Q: The target is a BlaI/MecI/CopY family transcriptional regulator from Bacteroidales.

Target sequence: MNKKNQSLTRTELHMMNLLWEKGTASVQQLHDELPEPKPPYTTTLSVMQVLTKKGIVTFDKEGRTNIYRPLLNREDYLDSFVDDAKENLFGGSIVNLFSFFAKREKLSKEEMQAILKEMEDDPLPTSPRGGDR

Starting minibinder: SEKEKLIEEVVKYAEEVFKILEEALKESDDEEIRRDARKFMKFAKESVELAEYIPAKYLRRIKILLKTGKEGLELANQ

Predicted starting complex, target first:
Amino acid sequence: MNKKNQSLTRTELHMMNLLWEKGTASVQQLHDELPEPKPPYTTTLSVMQVLTKKGIVTFDKEGRTNIYRPLLNREDYLDSFVDDAKENLFGGSIVNLFSFFAKREKLSKEEMQAILKEMEDDPLPTSPRGGDR
Amino acid sequence: SEKEKLIEEVVKYAEEVFKILEEALKESDDEEIRRDARKFMKFAKESVELAEYIPAKYLRRIKILLKTGKEGLELANQ
Repeated sequence: MNKKNQSLTRTELHMMNLLWEKGTASVQQLHDELPEPKPPYTTTLSVMQVLTKKGIVTFDKEGRTNIYRPLLNREDYLDSFVDDAKENLFGGSIVNLFSFFAKREKLSKEEMQAILKEMEDDPLPTSPRGGDR
Repeated sequence: SEKEKLIEEVVKYAEEVFKILEEALKESDDEEIRRDARKFMKFAKESVELAEYIPAKYLRRIKILLKTGKEGLELANQ
């Protein structure tokens, strides 16, 4: 199965946060812990069905009740989220945006290096733009 | 607390990034620019949505990315 770097909606993330904290849960257990005002139970059930179809959670049956557990752990989700940002945004996209605001000229290598230097507090590697210098 | 301060900073930087990039969407017909703006806006939006649910170590990393992006965009927009 391919590893999924999936964006979660706010509702999905809220449900995943509850499930990550509990380890396992039925839909009723998750619904009981939602803050007021609660969505209808059928909405909570539908969210869990969507997460199951996405391969983000799974369940085992205990009697007539589905007991859910996460397939995507919190750390893996967050690592992917940050890694995706560094690779996809800071590997090229942000340079184009900087150039657009600077009268549609690309930033100088010096300016780009200054920005990347501020990112050194993050241990992830940087991808330099293909500089001609 | 330290985490609450980090959340406030993430929200602040994300909002500033969002405002600047909405301008790019209004002003550019260039699909590459528009796509890049939407990518960064999506990151900023999702960062705010995550902020209260995640450990401080990830908030610090996200804050650095948002701050760096914001400062670079402001420098370019002078």

A: All structures and binding effects here are computed predictions, not measurements.

Q: Is the interaction likely to be reinforced by mutating the binder's aspartate 36 to leucine, tyrosine 58 to aspartate and isoleucine 64 to lysine? On the target, Asp36 hydrogen-bonds to Ser93 and Asn96, Tyr58 contacts Leu78 and Asp79, and Ile64 grazes Asp122.

A: No, likely undermined. Leu36 keeps packing without the hydrogen bonds and Lys64 meets target Glu118, but Asp58 has no lasting contact. Replacing a ring with a negative charge near target Asp79 may be the main cost.

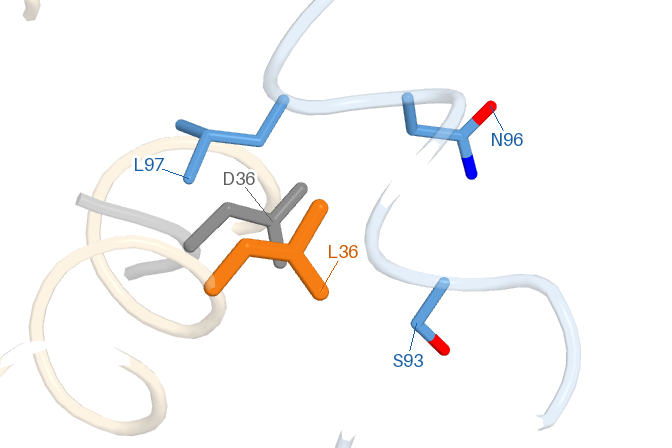
Aspartate 36 to leucine, with the old side chain gray, the new one orange, and target Ser93, Asn96 and Leu97 blue. Throughout, dashed lines are the polar contacts of just the one model drawn; the text counts only contacts that most of the models share.

Q: Is the target predicted to be bound less tightly after glutamate 32 to arginine and tyrosine 53 to glutamate? Glu32 brushes target Asn96, while Tyr53 contacts target His14, Asn17 and Arg74.

A: No, more tightly by prediction, making this the best design so far. Arg32 has no stable partner, whereas Glu53 hydrogen-bonds to target His14 and Asn17. That richer polar network probably explains the gain.

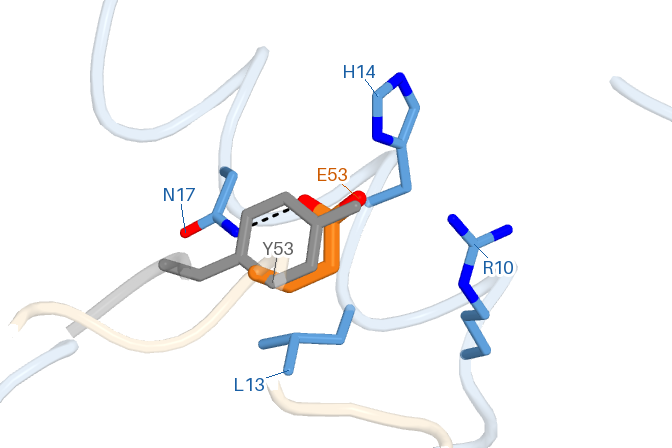
Tyrosine 53 to glutamate, beside target Arg10, Leu13, His14 and Asn17.

Q: Building on that, what's the predicted binding outcome of glutamate 46 to valine and isoleucine 62 to serine? Both original residues rest against target Phe81, and Ile62 also against target Val82.

A: A large predicted reduction, with no reliable placement of the binder. Serine may leave this hydrophobic patch poorly covered, and valine may weaken the binder's second helix.

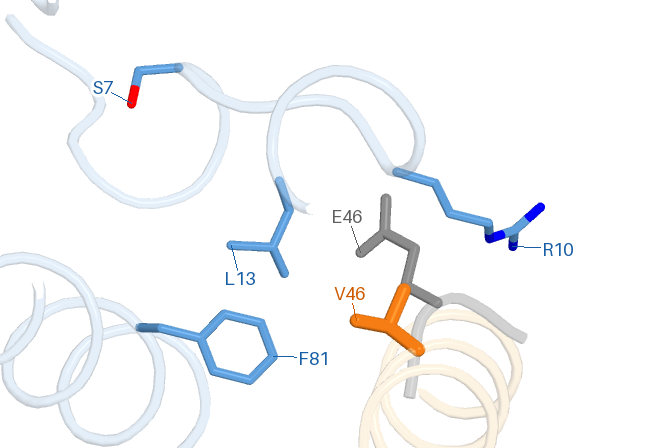
Glutamate 46 to valine, near target Ser7, Arg10, Leu13 and Phe81.

Q: Would you expect glutamate 49 to threonine, leucine 50 to arginine and leucine 65 to isoleucine to destabilise the complex? Glu49 skims target Arg10, Leu50 contacts target Arg10, Leu13 and Phe81, and Leu65 contacts target Lys86 and Phe90.

A: Yes, the complex is likely destabilised. Arg50 hydrogen-bonds to the target's Leu8 backbone but leaves Phe81, and Ile65 trades target Phe90 for Ala85. The lost aromatic contacts may outweigh the new bond.

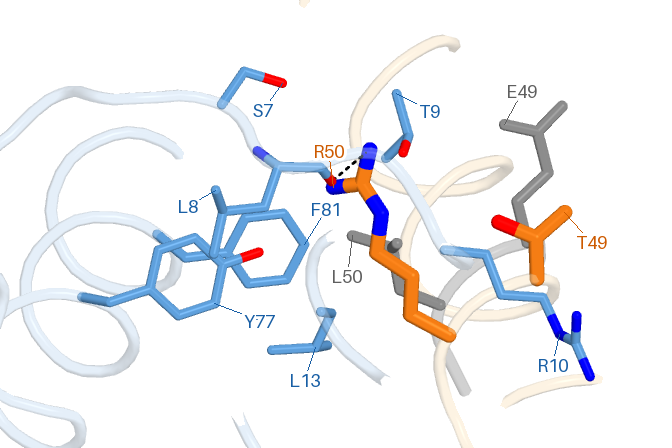
Leucine 50 to arginine and glutamate 49 to threonine, with target Leu8, Arg10, Leu13 and Phe81.

Q: Is the interaction likely to be reinforced by isoleucine 20 to serine, serine 28 to lysine and isoleucine 64 to alanine? Ile20 lies against target Phe101, Ser28 against target Phe100, and Ile64 just reaches target Met119 and Pro123.

A: No, likely severely undermined, and no convincing bound arrangement emerges. Removing both isoleucines could weaken the binder's own packing as well as the interface.

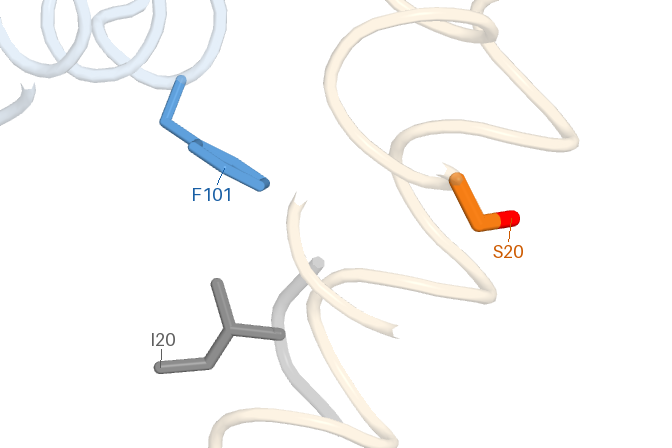
Isoleucine 20 to serine, overlaid on the earlier design's pose beside target Phe101.

Q: Is the target expected to be bound less tightly after arginine 35 to lysine, leucine 50 to asparagine and glycine 69 to alanine? Arg35 has no regular partner, Leu50 meets target Arg10, Leu13 and Phe81, and Gly69 grazes target Phe90, Ile94 and Phe98.

A: Yes, less tightly, as modelled. Lys35 and Ala69 offer little contact, and Asn50 retains only target Leu13. Asparagine is probably too polar to replace leucine's packing there.

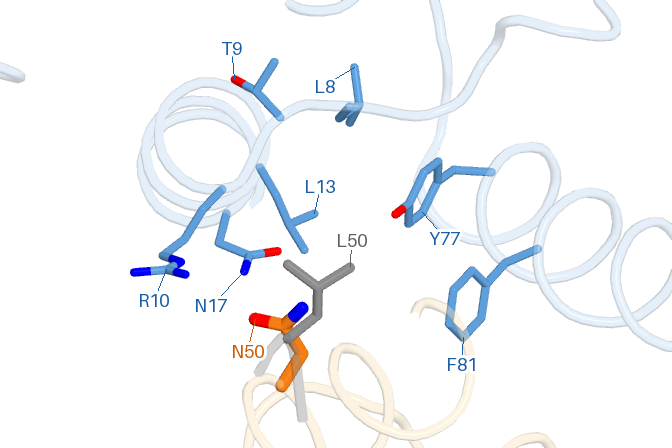
Leucine 50 to asparagine, among target Arg10, Leu13, Tyr77 and Phe81.

Q: What's the computed binding outcome of serine 28 to methionine, aspartate 36 to tyrosine and lysine 39 to leucine? Ser28 touches target Phe100, Asp36 bonds to target Ser93 and Asn96, and Lys39 brushes that same serine.

A: A steep predicted reduction. The complex is too uncertain to read contacts from, though tyrosine may fit poorly where the small aspartate sat, and methionine may disturb the binder's loop.

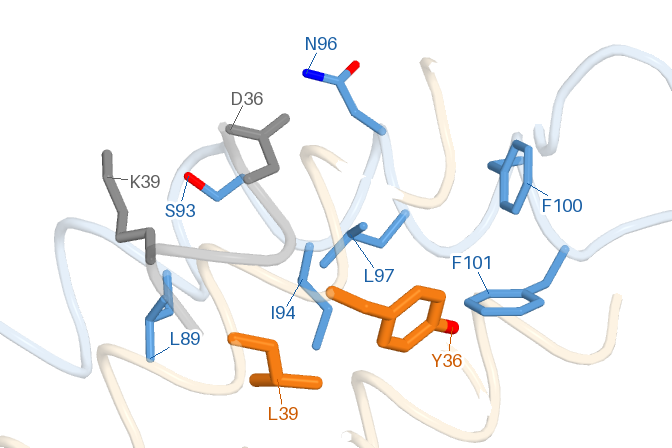
Aspartate 36 to tyrosine and lysine 39 to leucine, overlaid on the earlier pose near target Ser93, Asn96 and Leu97.

Q: Would you expect alanine 37 to glycine and serine 47 to isoleucine to destabilise the complex? Ala37 lightly touches target Leu97, as Ser47 does target Phe81.

A: Yes, it is likely destabilised. Ile47 settles against target Phe81, but binder Phe43 loses that ring. Gly37 falls out of contact, and neighbouring Asp36 loses its hydrogen bond to target Ser93. Isoleucine may displace useful packing while glycine loosens the helix.

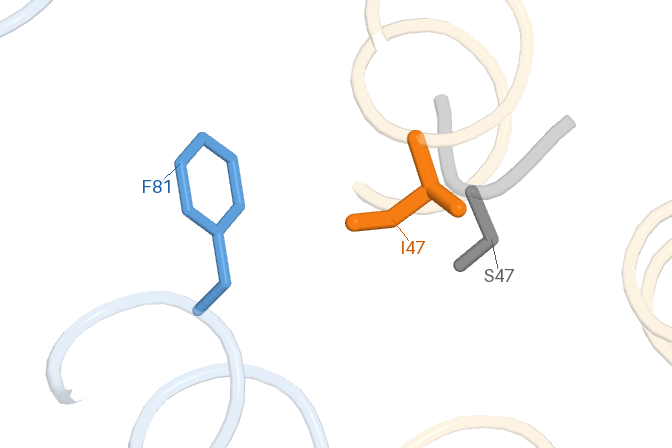
Serine 47 to isoleucine, next to target Phe81.

Q: Is the interaction likely to be reinforced by leucine 21 to glutamine and serine 28 to proline? The original residues contact target Leu97 and Phe100, respectively.

A: No, likely greatly undermined, leaving no trustworthy placement on the target. Glutamine brings a polar group to a hydrophobic spot and proline restricts the loop's backbone, so either could be responsible.

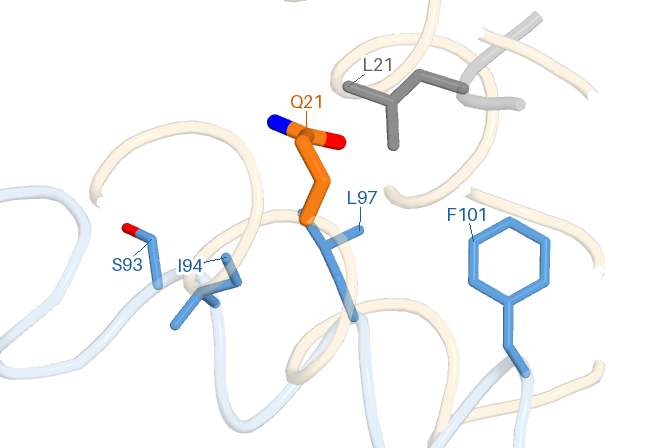
Leucine 21 to glutamine, overlaid on the earlier pose with target Ser93, Ile94, Leu97 and Phe101.

Q: Is the target predicted to be bound less tightly after isoleucine 20 to valine, phenylalanine 40 to tryptophan and proline 55 to glycine? Ile20 meets target Phe101, Phe40 target Leu89 and Ile94, and Pro55 target Leu78.

A: Yes, far less tightly in the prediction. Val20 keeps its contact and Trp40 adds target Phe90 and Leu97, while Gly55 lets go of target Leu78. A floppier loop or a crowded tryptophan could be the cause, but the contacts hardly explain so large a drop.

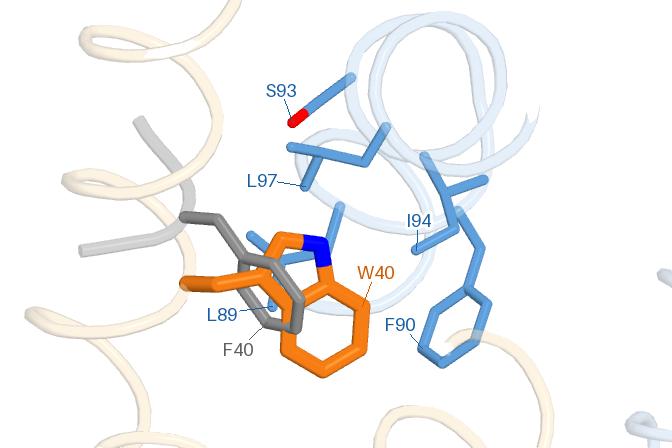
Phenylalanine 40 to tryptophan, with target Leu89, Phe90, Ile94 and Leu97.

Q: What's the modelled binding outcome of isoleucine 33 to leucine and aspartate 36 to leucine? Ile33 rests on target Asn96 and Phe100, and Asp36 contacts target Ser93, Asn96 and Leu97.

A: No meaningful shift is predicted, so the variant is not kept. Leu33 retains target Phe100, and Leu36 touches target Ser93 without hydrogen bonding. The aspartate's bonds therefore appear dispensable.

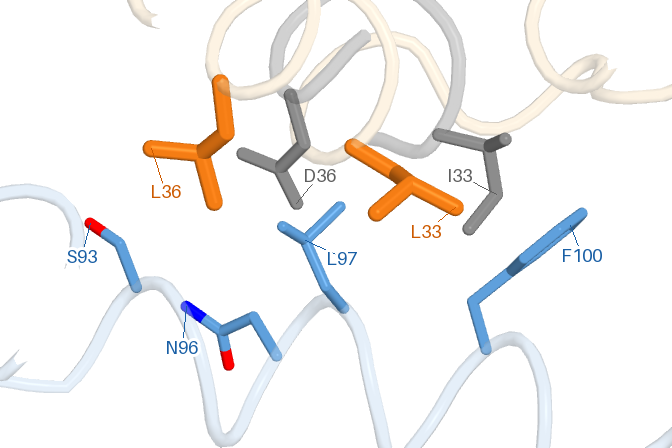
Aspartate 36 to leucine and isoleucine 33 to leucine, facing target Ser93, Asn96, Leu97 and Phe100.

Q: Would you expect serine 28 to threonine, glycine 72 to leucine and glutamine 78 to phenylalanine to destabilise the complex? Ser28 contacts target Phe100, Gly72 scarcely reaches target Phe98, and Gln78 has no consistent contact.

A: No, the complex is likely stabilised, and this becomes the best design so far. Thr28 keeps target Phe100, Phe78 finds no steady partner, and Leu72 nestles against target Ile94, Phe98 and Ile115. Filling that hydrophobic space is the likeliest benefit, though the leucine is not tested alone.

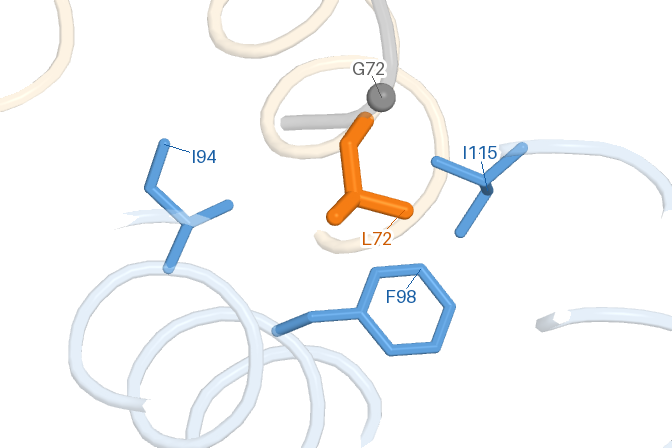
Glycine 72 to leucine, among target Ile94, Phe98 and Ile115.

Q: From there, is the interaction likely to be reinforced by leucine 50 to glutamate and tyrosine 58 to histidine? Leu50 still contacts target Arg10, Leu13 and Phe81, and Tyr58 target Leu78 and Asp79.

A: No, likely badly undermined. Glu50 holds only target Leu13, and His58 keeps the hydrogen bond to target Asp79 but no longer packs against it. Thinner packing at both sites probably contributes, despite a new salt bridge from binder Lys57 to target Glu75.

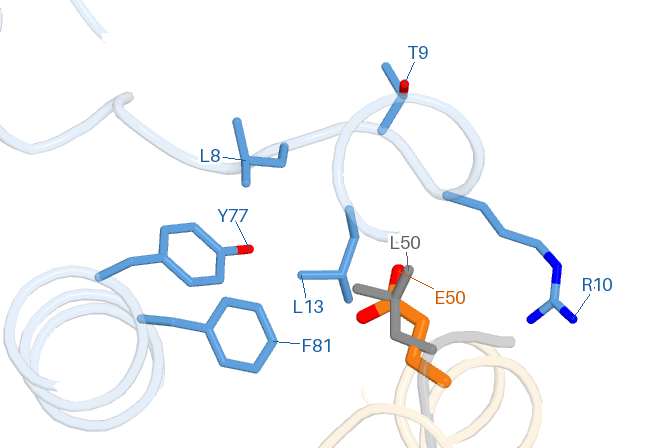
Leucine 50 to glutamate, near target Arg10, Leu13, Tyr77 and Phe81.

Q: Is the target expected to be bound less tightly after lysine 42 to glutamate and leucine 50 to lysine? Lys42 makes no lasting contact, and Leu50 sits against target Arg10, Leu13 and Phe81.

A: No, tighter binding is expected, and both mutations carry forward. Glu42 stays unengaged, while Lys50 lies along target Thr9 and Leu13 and hydrogen-bonds to the target's Leu8 backbone and Tyr77. Lysine seems to suit this spot by combining a nonpolar stem with a hydrogen-donating tip.

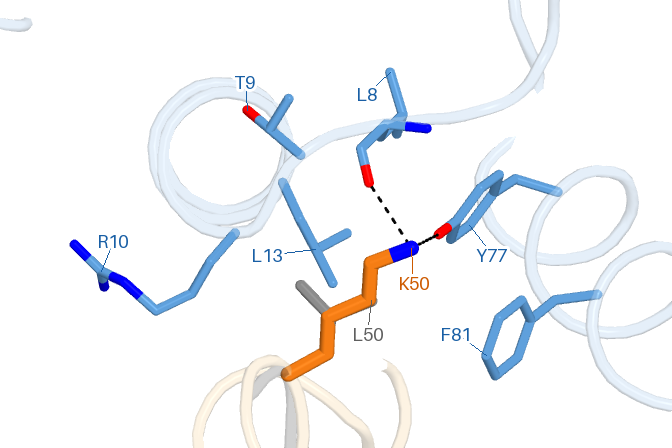
Leucine 50 to lysine, with target Leu8, Thr9, Leu13 and Tyr77.

Q: What's the expected binding outcome of lysine 50 to arginine and arginine 61 to lysine? Lys50 has those contacts, and Arg61 touches target Val82 and forms salt bridges with target Asp79 and Asp83.

A: A large predicted reduction, although the charges are unchanged. Arg50 lacks the bond to target Tyr77, and Lys61 loses both salt bridges. Each site probably depends on the reach and shape of its charged group.

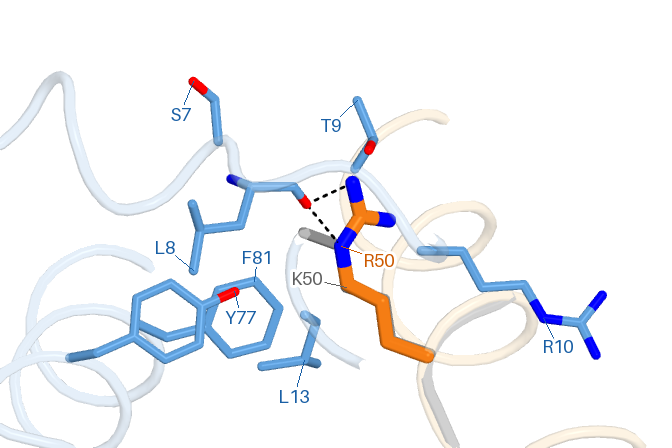
Lysine 50 to arginine, beside target Leu8, Thr9, Leu13 and Tyr77.

Q: Would you expect glutamate 27 to methionine and aspartate 36 to tyrosine to destabilise the complex? Glu27 grazes target Phe101, and Asp36 hydrogen-bonds to target Ser93 and Asn96.

A: Yes, it is likely strongly destabilised. Met27 reaches target Arg104, and Tyr36 leans on target Ser93 and Leu97 without hydrogen bonds. Since a leucine variant gives up those bonds at no clear cost, tyrosine's bulk is the more plausible problem.

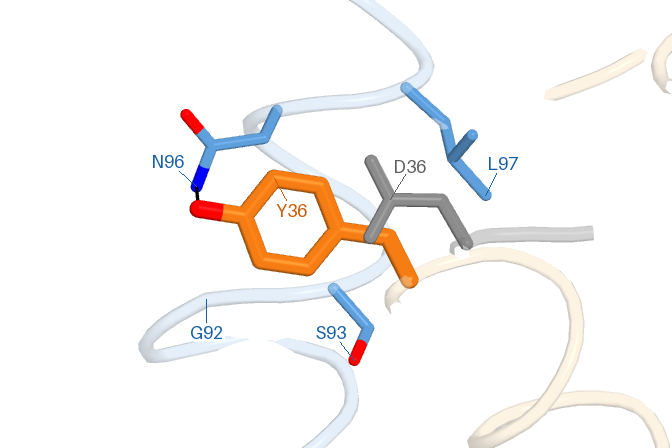
Aspartate 36 to tyrosine, near target Gly92, Ser93, Asn96 and Leu97.

Q: Which design is best overall?

A: The one carrying Thr28, Arg32, Glu42, Lys50, Glu53, Leu72 and Phe78. It is predicted to bind far better than the starting design, with a confidently modelled interface.

Final sequence: SEKEKLIEEVVKYAEEVFKILEEALKETDDERIRRDARKFMEFAKESVEKAEEIPAKYLRRIKILLKTGKELLELANF

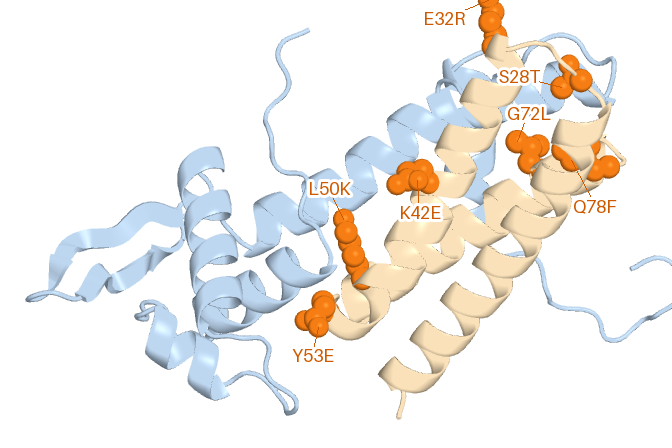
The final complex, with the target pale blue, the binder pale orange and side chains that differ from the start as orange spheres.

Q: What does this target want from a binder?

A: The predictions favor hydrophobic coverage along the target's helices. Binder Phe40, Phe43, Ile62 and Leu65 cover the stretch from target Phe81 to Ile94, while binder Ile33, Leu72 and Ala76 cover the patch formed by target Phe98, Phe100 and Phe101.

They also favor well-matched polar groups beside that surface. Binder Lys50 bonds to target Leu8 and Tyr77. Binder Glu53 bonds to target His14 and Asn17 and, in the final design, pairs with target Arg10. Binder Tyr58 and Arg61 engage the target's acidic Glu75, Asp79 and Asp83.

They disfavor variants that put tyrosine at binder position 36, depart from serine or threonine at 28, introduce glycine, or make Ile20, Leu21 or Ile62 polar. Lysine and arginine do not look interchangeable either. Because every variant combines mutations, each single-position preference remains an inference.